Client: My target is bS20, a protein of the bacterial small ribosomal subunit. Its sequence is: MDRHAQQFKRERQDKKRRERNIAAMSKLRSAVKNVLASSKQDEAEKLYKDAVSIIDKAAGKGLIKKNTAARRKSRITRHLNSLA

My starting design is a 94-residue minibinder: SIEEKLLSLAEKYGLLSSSFVKALYNDFKDNPFLAEKLIEIFEKVGEKYSATGSEKVIDAFEDILADLWDMADDPDITDEEIEKAVKEFLKKLQ

Computed backbone of the complex, before any changes:
């Protein structure tokens, strides 16, 4: 009884953790998309700063790898520069 | 339908809740080739996780999802590049 209840609790907690991680990645993706969809420089600069902060925090927590963080930052930096 | 297959696989292997799968599918539905690859990924991750219980399988699952999202948002992405990434993931999963 206790072993089965503990196994179900662990599986449910693991599922919740996995969903939190994936949701955090989706939020990061949305921040990147907001920069890429922006066309006015002042709006794009504000969105860019927010996205860089989110990317750097995620990389620091180990949520995404350093190469992934660098690639995403490079993409939004190129977009911002194309508006200038 | 792709969404129904994803819901079935997630329930079968205990991967994700139904509401989360629906939200996830909405991110990929505009690229049907990628969405079909997501079915294959759910199936292989589910099978491997069911067989091993290894958290490394879940870590790999999260990594490929991040890569697929980057691909979904890349207007120049090709089906060949998607296929290569999925093949590399499946090889690593084994």

How does it sit on the target?

Consultant: Every structure and binding effect we discuss is computed, not measured. The binder lies against a helical, arginine-rich surface. Acidic residues on its fourth helix form salt bridges: E55 with target R17, D67 with R71, D70 with R71 and R72, and D73 with R29. On the same helix, W69 covers target I22, M25, S26 and R29. The binder's second helix contributes F20 and D27, and the loop before it hydrogen-bonds to target R18 and E19.

Client: After the binder swaps F20Q/E62T/W69Y, how well does it bind?

Consultant: Probably less well than before. Originally, F20 rests on target E19, I22 and A23, E62 hydrogen-bonds to target N21, and W69 supplies a broad aromatic face. The variant has no reliable placement, so I can't describe its contacts or blame one swap. The starting design remains the current lead.

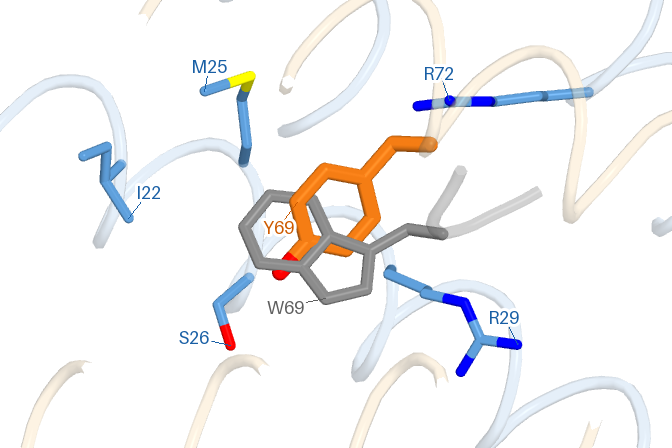
W69Y beside target I22, M25, S26 and R29, with the old side chain gray, the new one orange and target residues blue. Throughout, dashed lines are the polar contacts of just the one model drawn; the description keeps to bonds found in a majority of the models.

Client: Would you expect F20R/E62N/D63E to loosen its hold?

Consultant: Yes, the predicted hold loosens. Besides F20 and E62, this changes D63, which lies against target K65. An added arginine may be unwelcome near such a positive surface, but without a dependable pose that is only an inference.

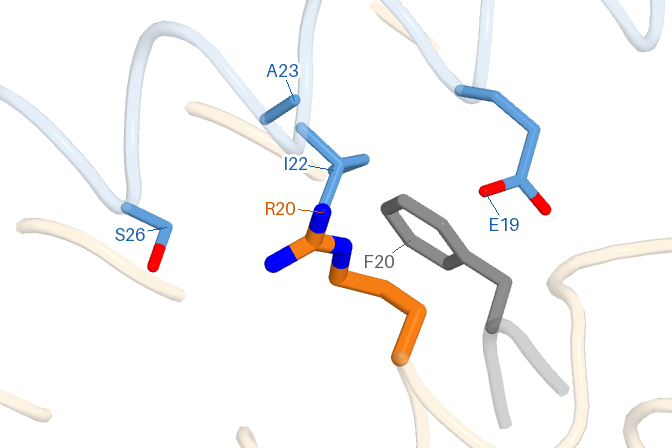
F20R beside target E19, I22, A23 and S26.

Client: I'm tempted to drop F20Q/I58L/W69Y from the panel. Would I miss a better binder?

Consultant: Yes, keep it; it is predicted to bind better. Q20 gives up phenylalanine's contact with target I22 and A23 but hydrogen-bonds to the backbone of E19. L58 leans on target R18, as isoleucine does, and Y69 still covers target M25, S26 and R29 while releasing I22.

The binder also shifts. Its loop at positions 14 to 16 lets go of target R18, D27 gains hydrogen bonds to target S26 and R29, and D30 pairs with target K33. The benefit may come from this new seating, and no single swap can take the credit. This becomes the current lead.

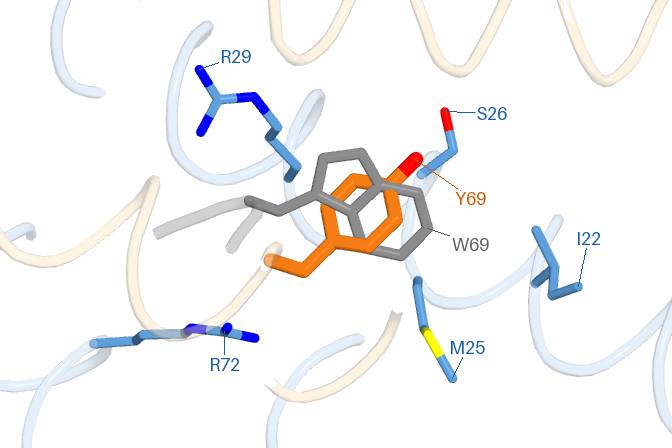
W69Y among target I22, M25, S26, R29 and R72.

Client: With D59V added to that lead, is binding tightened or loosened?

Consultant: Greatly loosened, by the look of the prediction. In the current lead, D59 forms salt bridges with target R17 and R18. Valine has no charge to offer them, and the variant finds no convincing pose. Because this swap stands alone, it suggests that the acid matters.

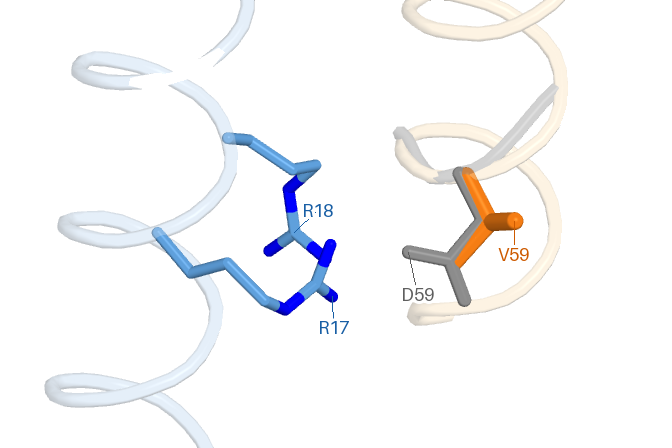
D59V laid onto the current lead's pose, near target R17 and R18.

Client: Any binding benefit from E62D?

Consultant: None; it is a large predicted liability. E62 pairs with target R17, lies against R18 and hydrogen-bonds to N21. Aspartate holds the same charge closer to the backbone, where it may sit awkwardly, though there is no trustworthy pose to confirm that.

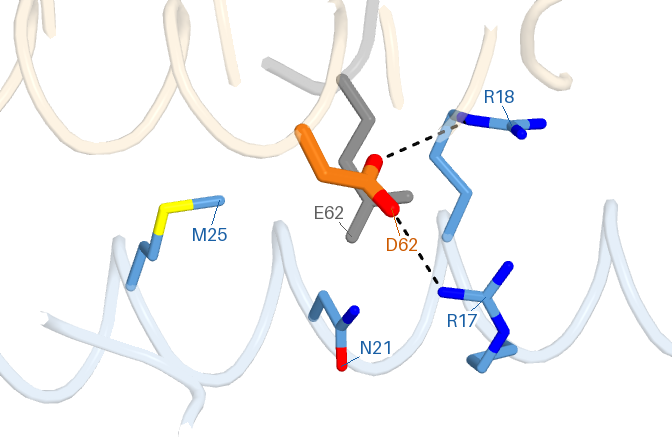
E62D beside target R17, R18, N21 and M25.

Client: After Q20E/E62W/Y69A, how well does it bind?

Consultant: Probably far less well. Q20 loses the amide that can donate a hydrogen bond to target E19, E62 loses the charge facing target R17, and Y69 loses its ring. The new contacts are unresolved, and any of these could be responsible.

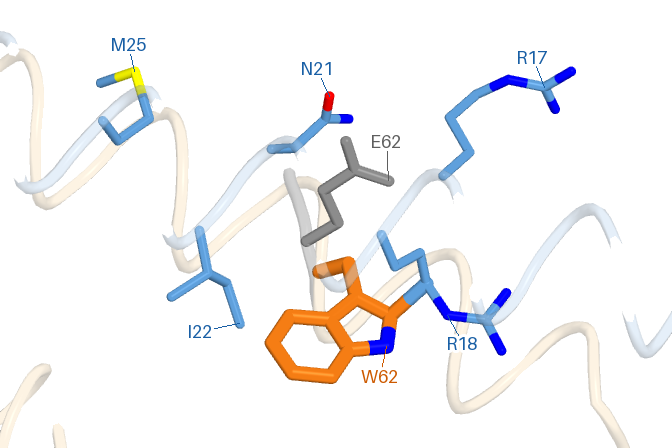
E62W beside target R17, R18, N21, I22 and M25.

Client: Would you expect D27S/Y69K/D73Y to loosen the hold?

Consultant: Yes, I'd expect it to loosen sharply. D27, Y69 and D73 all meet target R29. Removing the acids and adding a lysine plausibly makes that neighborhood hostile to arginine, although the variant's own arrangement is uncertain.

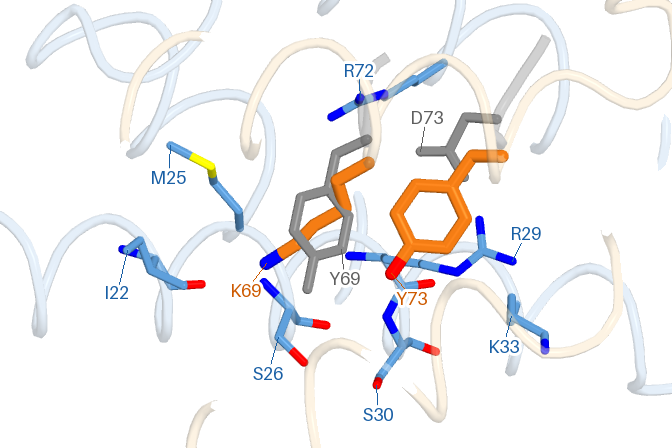
D73Y and Y69K laid onto the current lead's pose, near target M25, S26, R29 and R72.

Client: Would dropping D30S/E55A/P75L mean missing a better binder?

Consultant: No, drop it; predicted binding falls steeply. In the lead, D30 pairs with target K33, E55 pairs with target R18 despite the like charge of E11 nearby, and P75 rests on target R75. Losing the salt bridges may outweigh any relief from repulsion, but no clear pose emerges.

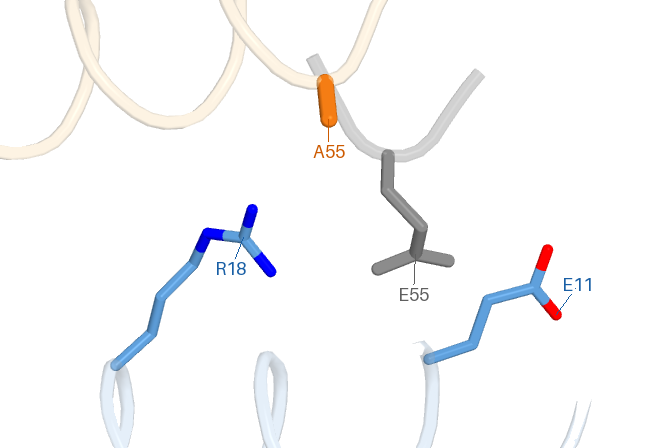
E55A beside target E11 and R18.

Client: With A35S/A51E/A72L, is binding tightened or loosened?

Consultant: Seemingly neither, as modelled. Positions 35 and 51 make no lasting contact before or after. A72 only grazes target R29, whereas leucine settles against it, but binder E55 also comes near the like charge of target D14. The extra packing brings no evident gain, so the lead stays.

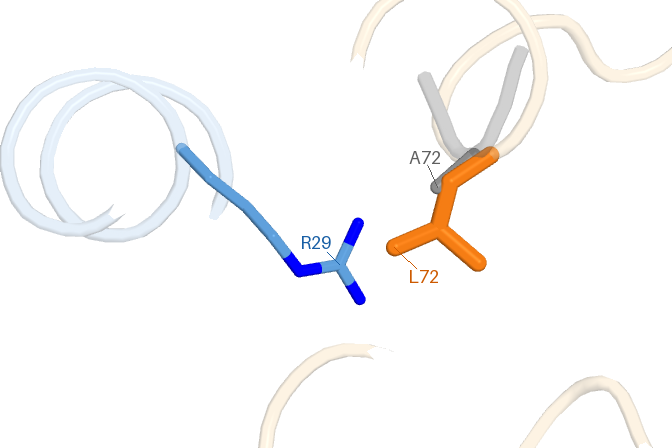
A72L beside target R29.

Client: Any binding benefit from D30R/E55D/Y69L?

Consultant: None; the computed penalty is heavy. These swaps put a positive charge opposite target K33, shorten the acid reaching target R18, and remove the ring lying over target M25, S26 and R29. Each could hurt, and the variant can't be placed with confidence.

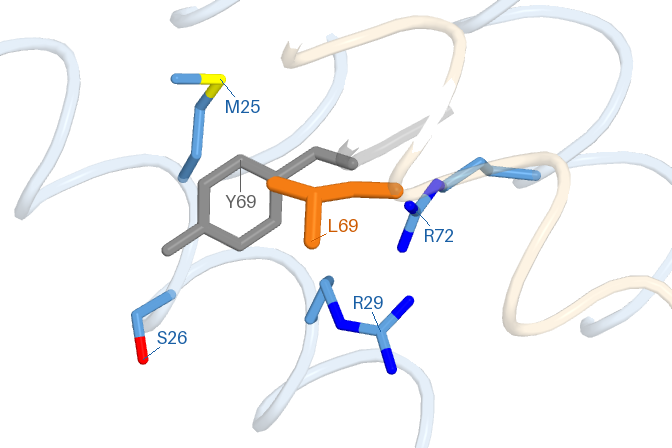
Y69L beside target M25, S26, R29 and R72.

Client: How well does it bind after E55D/L58Q/E62M?

Consultant: Probably much less well. E55, L58 and E62 all touch target R18, offering charge for its tip and packing for its stem. A shorter acid, a polar amide and an uncharged methionine may upset that arrangement, though their contacts are unknown.

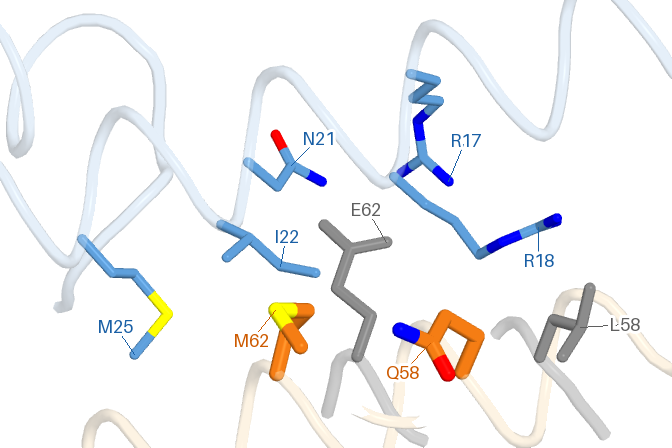
E62M and L58Q beside target R17, R18, N21, I22 and M25.

Client: Would you expect E55K/L58H/Y69E to weaken its grip?

Consultant: Yes, the modelled grip is far weaker. Lysine would face target R18 with a like charge, histidine replaces the leucine against that same arginine, and glutamate lacks tyrosine's flat packing surface. With no settled pose, I can't separate those effects.

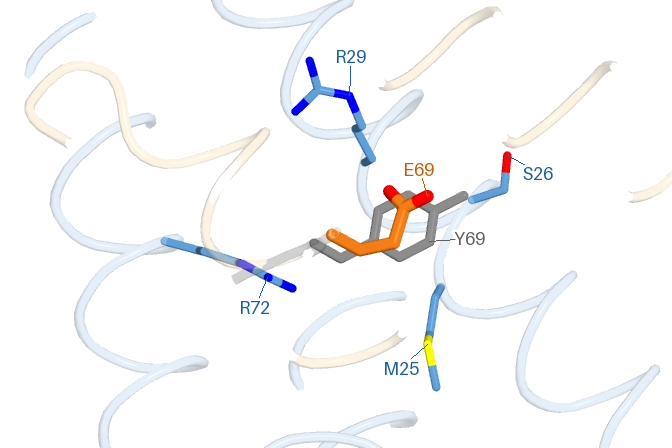
Y69E laid onto the current lead's pose, near target M25, S26, R29 and R72.

Client: I'm inclined to leave out D27E/Y69D/D70E. Would that cost me a better binder?

Consultant: No, leave it out; binding is predicted to decline badly. D27 hydrogen-bonds to target S26 and R29, and D70 bridges to target R71 and R72. Both acids lengthen while another replaces the Y69 ring, and no reliable pose results. Extra negative charge apparently can't substitute for fit.

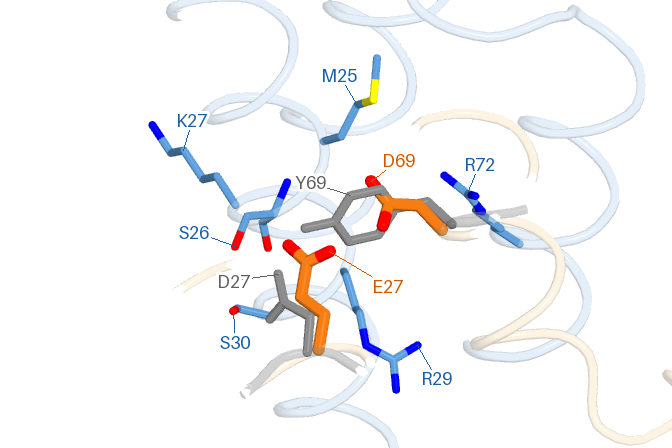
Y69D and D27E laid onto the current lead's pose, near target M25, S26, R29 and R72.

Client: Does Q20L/D27S/Y69E tighten or loosen binding?

Consultant: It loosens it greatly, going by the prediction. Leucine can't make Q20's hydrogen bond to target E19, and the other swaps remove the acid and the ring next to target S26 and R29. Where this variant sits is unclear, as is which loss matters most.

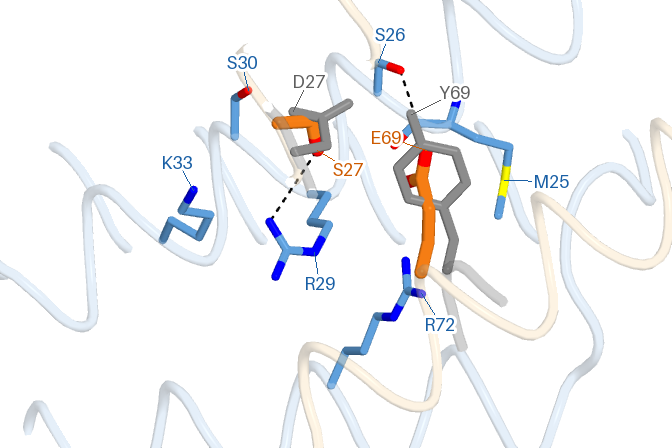
Y69E and D27S beside target M25, S26, R29 and K33.

Client: Any binding benefit from S50A?

Consultant: No predicted benefit, and no harm. Position 50 is on the binder's third helix, where neither serine nor alanine keeps contact with the target. The current lead is unchanged.

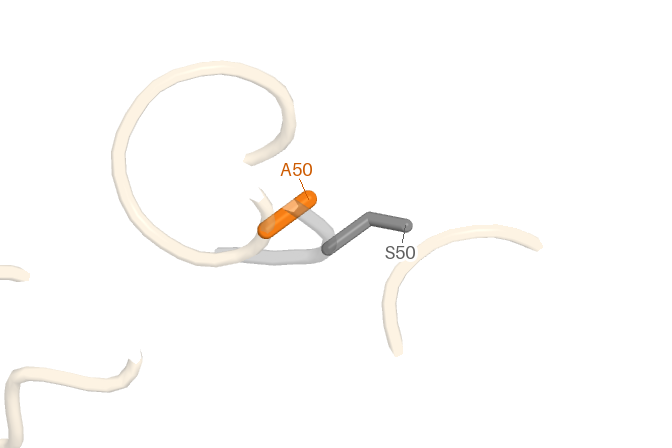
S50A, with no target residue close enough to be drawn.

Client: After E55V/E62D/L65Y, how well does it bind?

Consultant: Far less well, according to the prediction. Valine removes E55's salt bridge to target R18, and tyrosine adds bulk where L65 meets target I22. No dependable pose emerges. Since E62D is very costly on its own, this variant says little about the other two swaps.

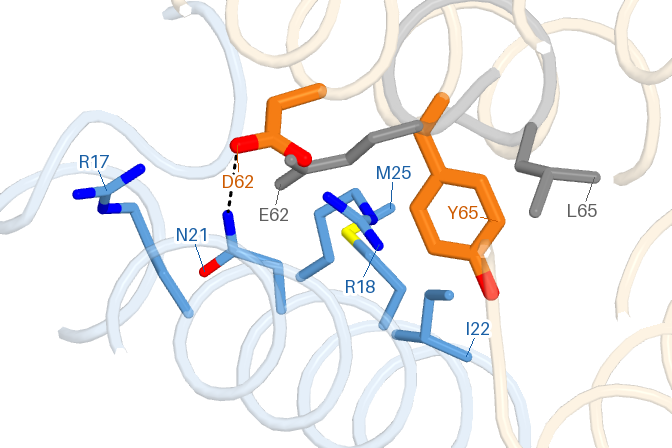
E62D and L65Y beside target R17, R18, N21, I22 and M25.

Client: Would you expect S17P to loosen the hold?

Consultant: No, I'd expect it to tighten greatly. In the current lead, this loop serine has no persistent target contact, whereas proline rests against target E19. Proline also restricts the backbone, so it may steady the loop ahead of the second helix. That mechanism is an inference, but the gain belongs to this swap alone, and it joins the current lead.

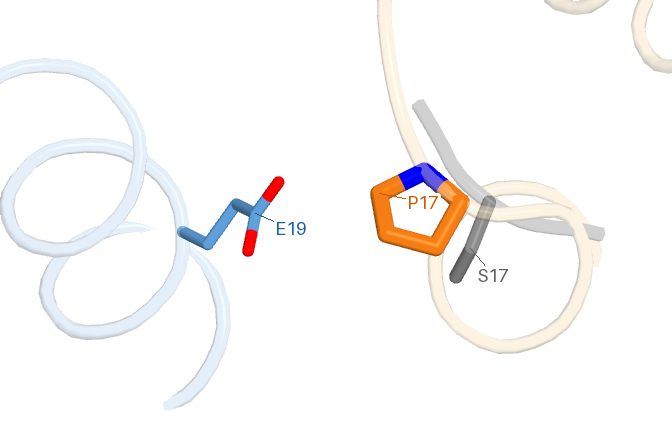
S17P beside target E19.

Client: I'm tempted to drop L7I/E62T/A66V. Would that mean missing a better binder?

Consultant: No, it is predicted to bind about the same. Position 7, on the first helix, has no lasting target contact either way, and V66 meets target M25 as alanine does. T62 gives up glutamate's bonds to target R17 and N21, but stays against R18 and picks up I22. Binder D70 also loses its salt bridge to target R71.

The new packing may offset those losses. Position 62 evidently needn't be charged in this setting, so the trouble with E62D is probably more than a missing salt bridge. The current lead stays.

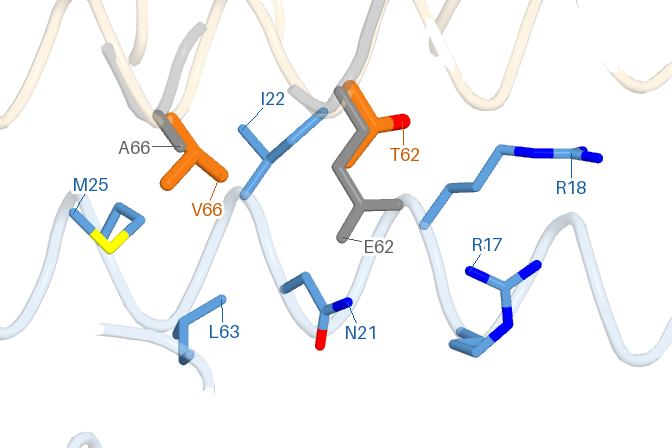
E62T and A66V beside target R17, R18, N21, I22 and M25.

Client: With Q20M, is binding tightened or loosened?

Consultant: Seemingly neither, as computed. Methionine loses glutamine's hydrogen bond to the backbone of target E19, but still lies against that residue and also reaches I22. Nonpolar contact may make up for the lost bond. Q20 is retained.

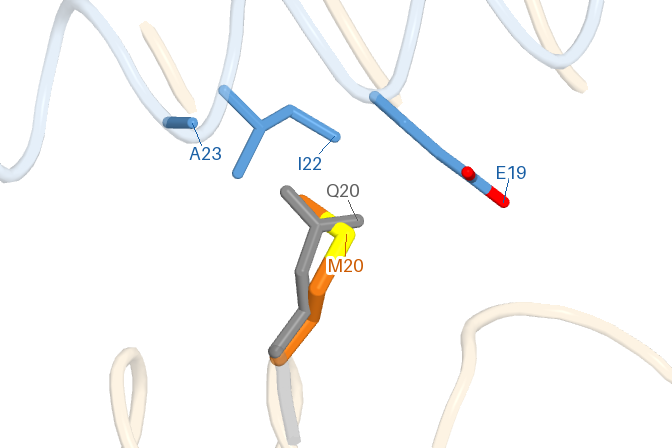
Q20M beside target E19, I22 and A23.

Client: Which design comes out best overall?

Consultant: The one carrying S17P/F20Q/I58L/W69Y. It is predicted to bind far better than the starting design, and its interface is modelled with confidence. Its sequence is: SIEEKLLSLAEKYGLLPSSQVKALYNDFKDNPFLAEKLIEIFEKVGEKYSATGSEKVLDAFEDILADLYDMADDPDITDEEIEKAVKEFLKKLQ

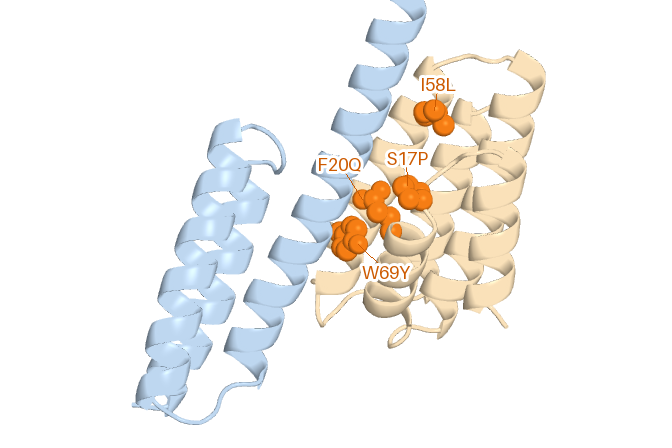
The whole final complex, with the target pale blue, the binder pale orange and the side chains that differ from the start as orange spheres.

Client: So what does this target want from a binder?

Consultant: The predictions favor well-placed acids around a compact packing patch. At one end of the binder's fourth helix, E55, D59 and E62 engage target R17 and R18, with D59 the clearest case for keeping an acid. At the other, D70 and D73 engage target R71, R72 and R75. Binder D27 and D30 add polar contacts with target S26, R29 and K33.

For packing, they favor nonpolar L58, L65 and A66 against target R18, I22 and M25 respectively, and an aromatic ring at 69 over target M25, S26 and R29. Every variant without that ring fares far worse, though each carries other swaps too. Facing target E19, they favor proline at 17 and accept glutamine or methionine at 20.

They argue against valine at 59 and aspartate at 62, although threonine at 62 is tolerated alongside L7I/A66V once P17 is present. More tentatively, since the evidence comes from combined swaps, they discourage placing positive charges against this basic surface, stripping its acidic partners, or trading the ring at 69 for another acid.